The target was Immunity protein 50 from Bacillales.

Target sequence: MFVMNLEDVNLEMDKINAYLRRCLWMDFEFCMMSAGQIVLSGSIDQSNEYAIDIVFDQPYFVSTLFLWHTDTSKVFIELASEDEEIEFNKKYRTEIGNYIFKINVEYFDRPPIFIAAKKISCIILDENPFREQ

Starting nanobody, numbered sequentially along the chain: EVQLVESGGGVVQPGRSLRLSCAASGFTFSKYLMHWVRQAPGKGLEWIGWIDSDGDTLYNPSLKSLVTISRDDSTNTLYLQMNSLRAEDTAIYYCARLRQGNLNNGGNYWGKGTLVTVSS

Predicted complex (target, then binder):
Amino acid sequence: MFVMNLEDVNLEMDKINAYLRRCLWMDFEFCMMSAGQIVLSGSIDQSNEYAIDIVFDQPYFVSTLFLWHTDTSKVFIELASEDEEIEFNKKYRTEIGNYIFKINVEYFDRPPIFIAAKKISCIILDENPFREQ
Amino acid sequence: EVQLVESGGGVVQPGRSLRLSCAASGFTFSKYLMHWVRQAPGKGLEWIGWIDSDGDTLYNPSLKSLVTISRDDSTNTLYLQMNSLRAEDTAIYYCARLRQGNLNNGGNYWGKGTLVTVSS
């Protein structure tokens, strides 16, 4: 069973969180699902090209909004806590080898986005999306 | 401290059945999803299955017909029933409490293992 090692998962999440902390805002959308992959894409407005792609390989589960505004002053993505893992695995009968990612959404009354997948990648498409406003 | 101790291994003839036990201590056993994993000589770890706090199970599809996992929360004990044992079932059998369903996670808790040898 092939699983991305935890150190590399943490590195990708750190890269995502550090990038977004430098941003004034970011709008994410559920951009693509294909065989073996889902992509969340961020941009500063709908007329701009994407600034960041977050790619999940071999996804098992996704609960997401199609569009959302991110509070870039908070942690964007982290792994589920052990208590969250227990409840998630019980509820969704998660196959071995999946990381459970929790993504923060801005509004308190919305549940977190959860994605269970074997791999995560951060692709920064624009290092400074606010340079030409 | 989390402790997991397997027992019930030994030498058995092909076609026989064997039940392994895992005694758990140092945590609230009834709250945790528990795993069985095995390692044949010279091979990597092979996941057998898990059992959740309600007693629901999920098995490795290749082993599903050969194994049954159960638990007794009143005695903090995890069980693995194996039937129709074959020579390829010779392995060290581990019970485990795993994080993120990942066999190589440093946050995992493993027993010492119990050896099962299937030979005529």

All structures and binding effects here were computed, and would take experiments to confirm.

## Mutant 1: p.Arg99Asn

Arg99, in the binder's CDR3, lay against target Glu82 and formed a salt bridge with Glu85. Replacing it with asparagine was predicted to diminish binding sharply. The mutant could not be placed reliably on the target, probably because a short, neutral amide was a poor partner for this acidic helix.

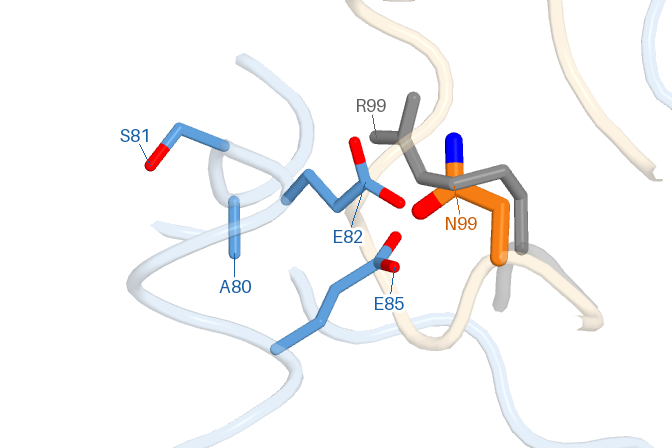
The p.Arg99Asn mutant laid onto the baseline pose, with the old side chain gray, the new one orange and target residues, including Glu82 and Glu85, blue. Dashes in these pictures mark polar contacts in a single prediction; some don't hold up in repeat predictions, and the text doesn't count them.

## Mutant 2: p.Gly101His

The backbone of CDR3 Gly101 hydrogen-bonded to that of target Gly97. Histidine here diminished predicted binding. Its ring met target Tyr99, and other binder residues gained contacts with target Glu95 and Ile96, but these apparently did not make up for glycine's close backbone fit.

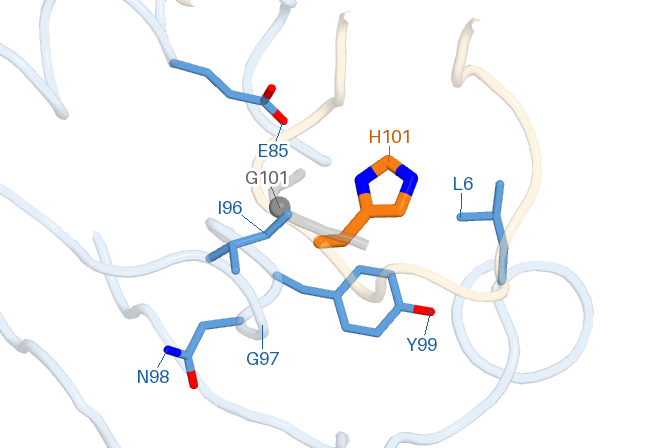
The p.Gly101His edit beside target Ile96, Gly97, Asn98 and Tyr99.

## Mutant 3: p.Gln100Pro

Gln100 of CDR3 rested against target Glu85 and Tyr99, hydrogen-bonding to the backbone of target Ala80 and Ile100 and, through its own backbone, to Glu85. Proline was predicted to diminish binding greatly. No dependable pose emerged; proline lacks both the side-chain amide and the backbone NH, so it presumably could not sustain that network.

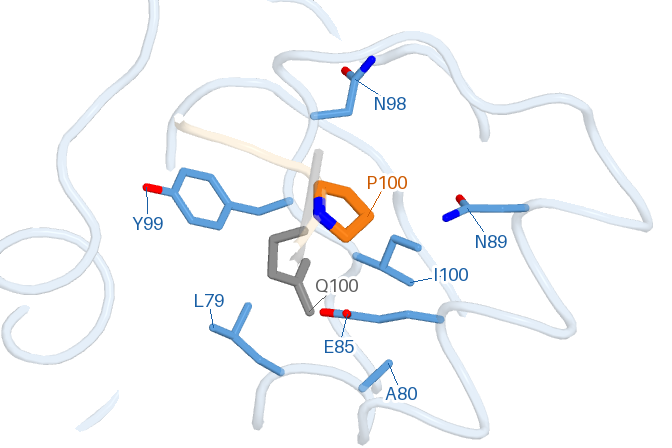
The p.Gln100Pro edit with target Ala80, Glu85, Tyr99 and Ile100.

## Mutant 4: p.Asn105Tyr

Further along CDR3, Asn105 only grazed target Leu6. Tyrosine left predicted binding essentially unchanged and was not kept. The ring did settle against Leu6, suggesting that extra contact from this position was worth little.

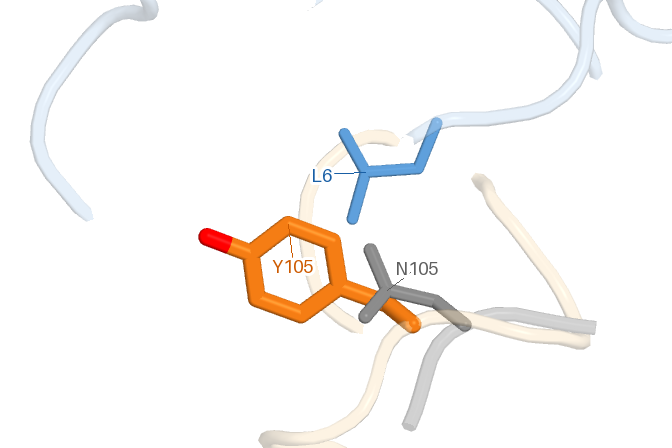
The p.Asn105Tyr edit next to target Leu6.

## Mutant 5: p.Lys31Met

In CDR1, Lys31 made glancing contact with target Ile86. With methionine, modelled binding was greatly diminished. The new side chain brushed Ile86 just as lightly, so the contacts did not explain the loss, though removing a positive charge near an acidic helix may have mattered.

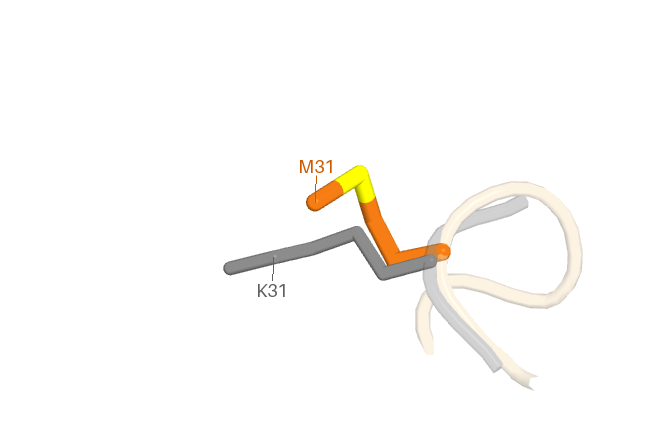
The p.Lys31Met edit, with no target residue close enough to draw.

## Mutant 6: p.Ser53Tyr

Ser53 of CDR2 hydrogen-bonded to target Lys90. Tyrosine was predicted to diminish binding severely, and left the binder's placement uncertain. It also carries a hydroxyl, but on a long, rigid ring that probably could not fit where serine did.

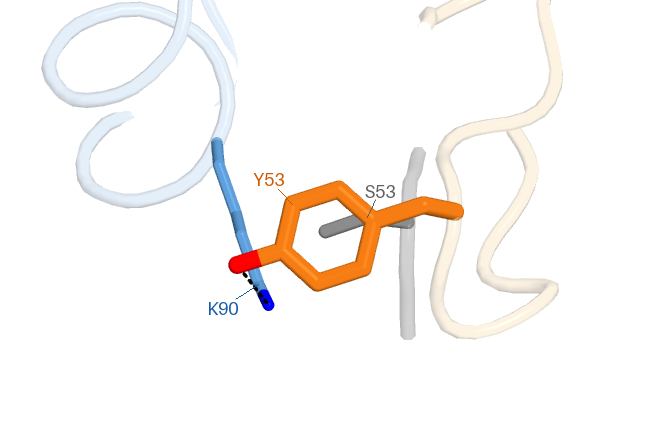
The p.Ser53Tyr edit beside target Lys90.

## Mutant 7: p.Asn102Val

CDR3 Asn102 formed a hydrogen bond with target Tyr99. The edit to valine diminished computed binding. Nonpolar contacts with target Leu6 and Tyr99 replaced the bond, but a beta-branched residue may have restricted the backbone shape this loop needed.

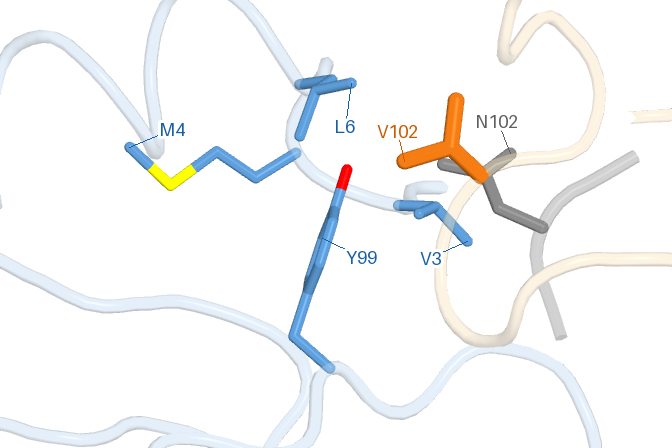
The p.Asn102Val edit among target Val3, Met4, Leu6 and Tyr99.

## Mutant 8: p.Arg99Tyr

This edit put an aromatic ring in place of binder Arg99, the partner of target Glu82 and Glu85. Predicted binding was strongly diminished. The tyrosine lay against target Leu6 instead, and new hydrogen bonds from binder Tyr32, Gly101 and Asn105 seemingly could not offset the missing salt bridge.

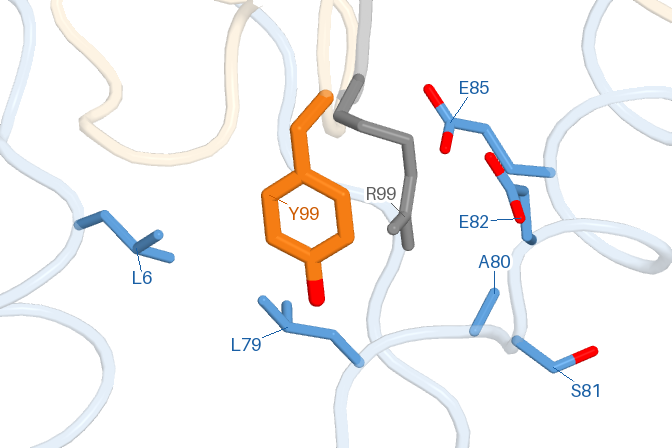
The p.Arg99Tyr edit with target Leu6, Glu82 and Glu85.

## Mutant 9: p.Gln100Arg

Arginine replaced binder Gln100, whose amide reached the target backbone at Ala80 and Ile100. This was predicted to diminish binding by a wide margin, and no trustworthy complex resulted. Glutamine's side chain both donates and accepts hydrogen bonds, whereas arginine's is longer and only donates, a likely mismatch here.

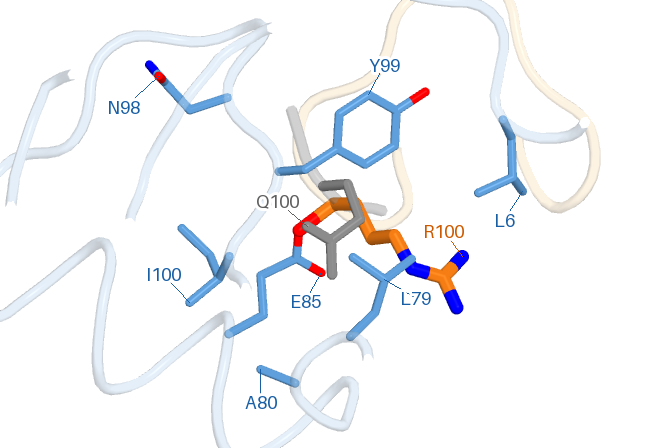
The p.Gln100Arg edit near target Ala80, Glu85, Tyr99 and Ile100.

## Mutant 10: p.Gly106Pro

Gly106 in CDR3 had no lasting contact with the target. Proline was predicted to boost binding, and this mutant became the baseline. The ring nestled against target Leu6, adding hydrophobic contact and perhaps also steadying the loop in its bound shape.

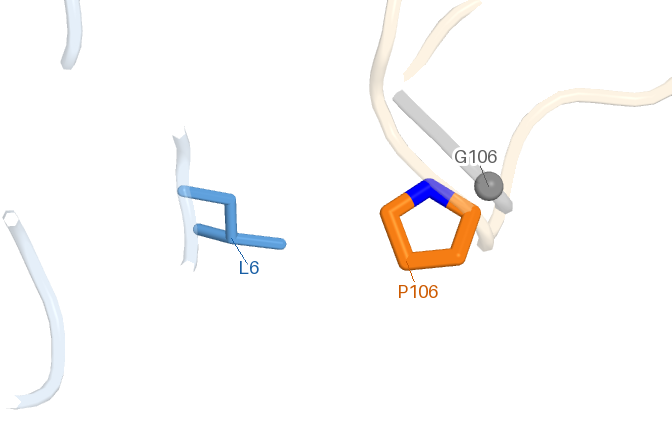
The p.Gly106Pro edit beside target Leu6.

## Mutant 11: p.Leu103Met

Leu103 of CDR3 leaned on target Ile96. Methionine made no appreciable difference to predicted binding, so leucine stayed. The more flexible side chain kept no consistent hold on the target, implying that this contact contributed little.

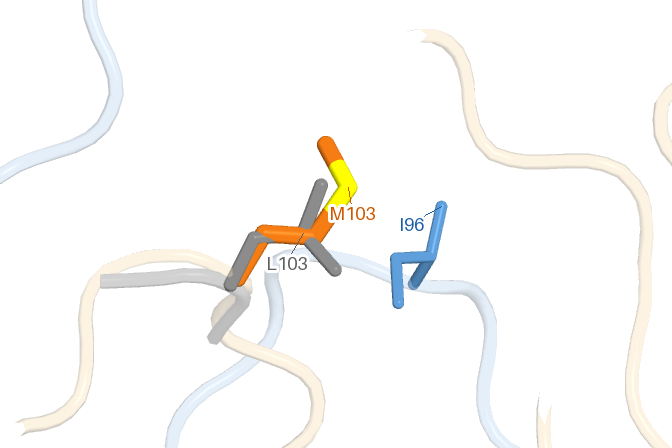
The p.Leu103Met edit near target Ile96.

## Mutant 12: p.Arg99Ile

In the Pro106 baseline, binder Arg99 ran alongside target Glu82 and Glu85, still salt-bridged to the latter. Isoleucine greatly diminished modelled binding. The pose was left in doubt, and a short, branched hydrocarbon presumably had little to offer those carboxylates.

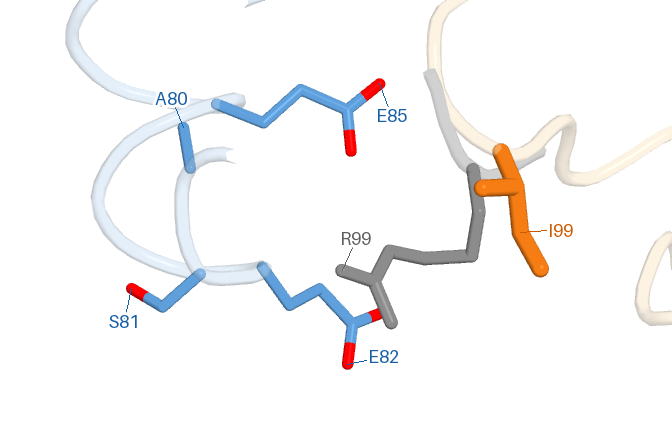
The p.Arg99Ile edit with target Glu82 and Glu85.

## Mutant 13: p.Leu33Ile

CDR1 Leu33 sat against target Asn89. Its isomer, isoleucine, boosted predicted binding and joined Pro106 in the baseline. It touched target Ile86, Asn89 and Lys90 only lightly, which did not readily explain the gain; moving the branch point may have eased the fit along the helix.

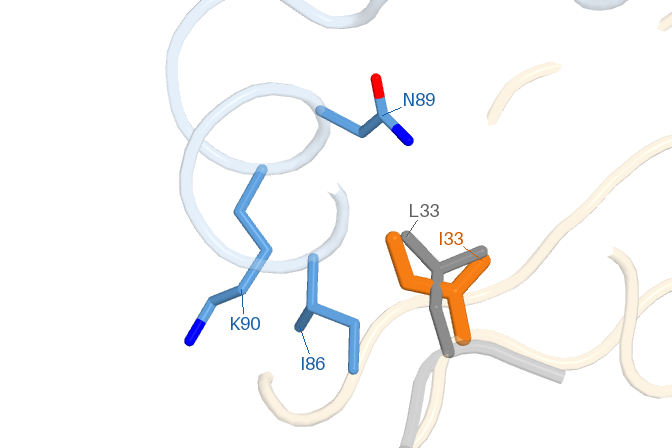
The p.Leu33Ile edit facing target Ile86, Asn89 and Lys90.

## Mutant 14: p.Asn102Gly

This edit removed the side chain of binder Asn102, which still hydrogen-bonded to target Tyr99. It was predicted to boost binding and was carried forward with Ile33 and Pro106. Glycine merely skimmed target Ile96 and Gly97. Taken with the valine result, this suggested that backbone freedom mattered more here than side-chain contact.

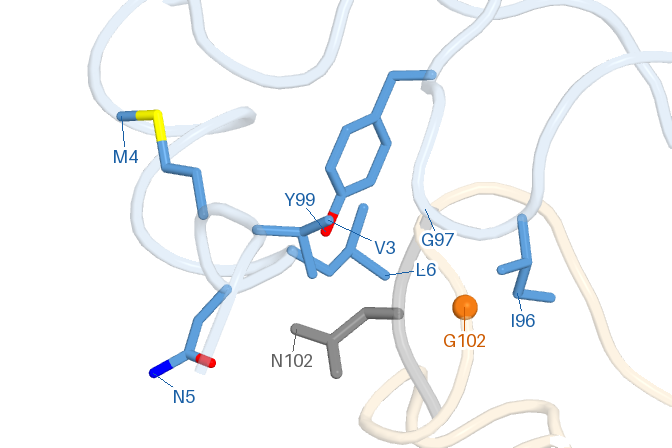
The p.Asn102Gly edit with target Ile96, Gly97 and Tyr99.

## Mutant 15: p.Arg99Lys

Lysine preserved the charge that binder Arg99 presented to target Glu82 and Glu85. Computed binding was diminished, and arginine was retained. The lysine made only faint contact with target Glu85 and Ile96, without a salt bridge. Binder Tyr32 and Gln100 gained contacts, but Gly101 lost its backbone hydrogen bond, which in this baseline went to target Asn98. Arginine's reach and broad guanidinium group seemed to matter alongside its charge.

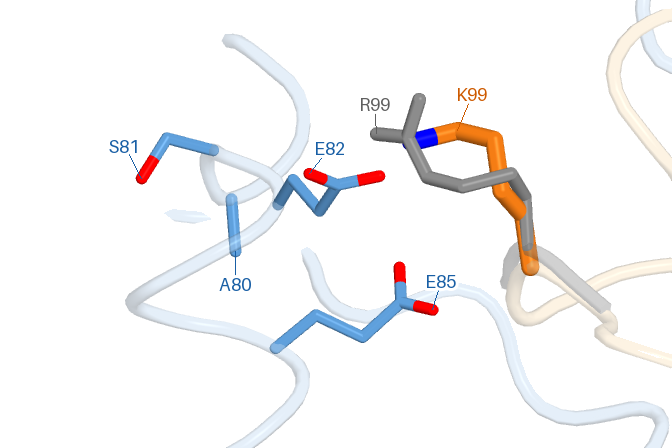
The p.Arg99Lys edit beside target Glu82 and Glu85.

## Mutant 16: p.Gln100Trp

Binder Gln100 now lay among target Leu79, Glu85 and Tyr99, hydrogen-bonding to Glu85 and the backbone of Ala80 and Ile100. Tryptophan was predicted to diminish binding steeply. It contacted much the same surface and kept the backbone bond to Glu85, but the side-chain hydrogen bonds vanished, as did some packing by binder Leu58 and Arg99. Bulk apparently could not substitute for the amide.

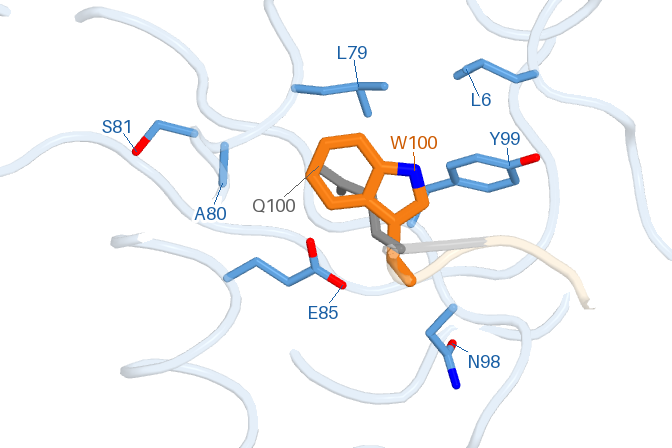
The p.Gln100Trp edit among target Leu79, Ala80, Glu85 and Tyr99.

## The final design and the target's preferences

The best design was p.Leu33Ile/p.Asn102Gly/p.Gly106Pro. Together these edits were predicted to boost binding greatly over the start, with a confidently modelled interface.

Final sequence: EVQLVESGGGVVQPGRSLRLSCAASGFTFSKYIMHWVRQAPGKGLEWIGWIDSDGDTLYNPSLKSLVTISRDDSTNTLYLQMNSLRAEDTAIYYCARLRQGGLNNPGNYWGKGTLVTVSS

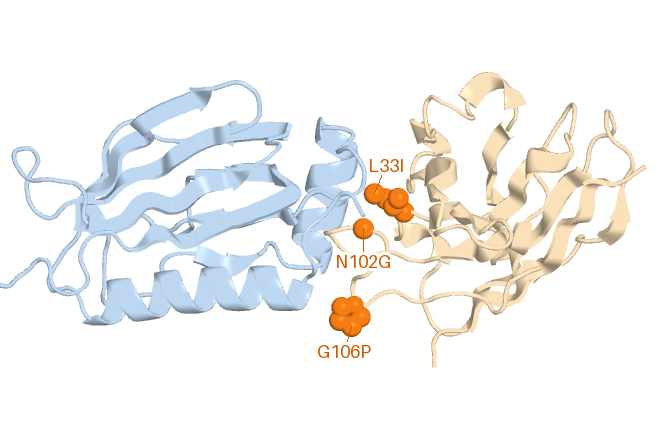
The final complex, with the target pale blue, the binder pale orange and p.Leu33Ile/p.Asn102Gly/p.Gly106Pro as orange spheres.

The predictions favored a binder anchored by polar CDR3 residues: Arg99 paired with target Glu85, and Gln100 bonded to the target backbone. Beyond these anchors they favored glycine at binder positions 101 and 102, and proline at 106 against target Leu6. Binder positions 103 and 105 tolerated the edits tried.

Along the target helix, the preferred binder residues were a branched Ile33 against Ile86, a small, polar Ser53 at Lys90, and a positive Lys31, salt-bridged to target Asp83 in the final model. Other contacts went untested, including salt bridges from binder Asp54 and Arg97 to target Lys90 and Glu82, and aromatic packing by binder Tyr32, Trp47 and Trp50.

The predictions argued against replacing the binder's Arg99, even with lysine, or its Gln100, and against bulk at 53 or 101, valine at 102 and loss of the charge at 31. Well-matched polar groups and a suitably shaped loop appeared to count for more than added contact alone.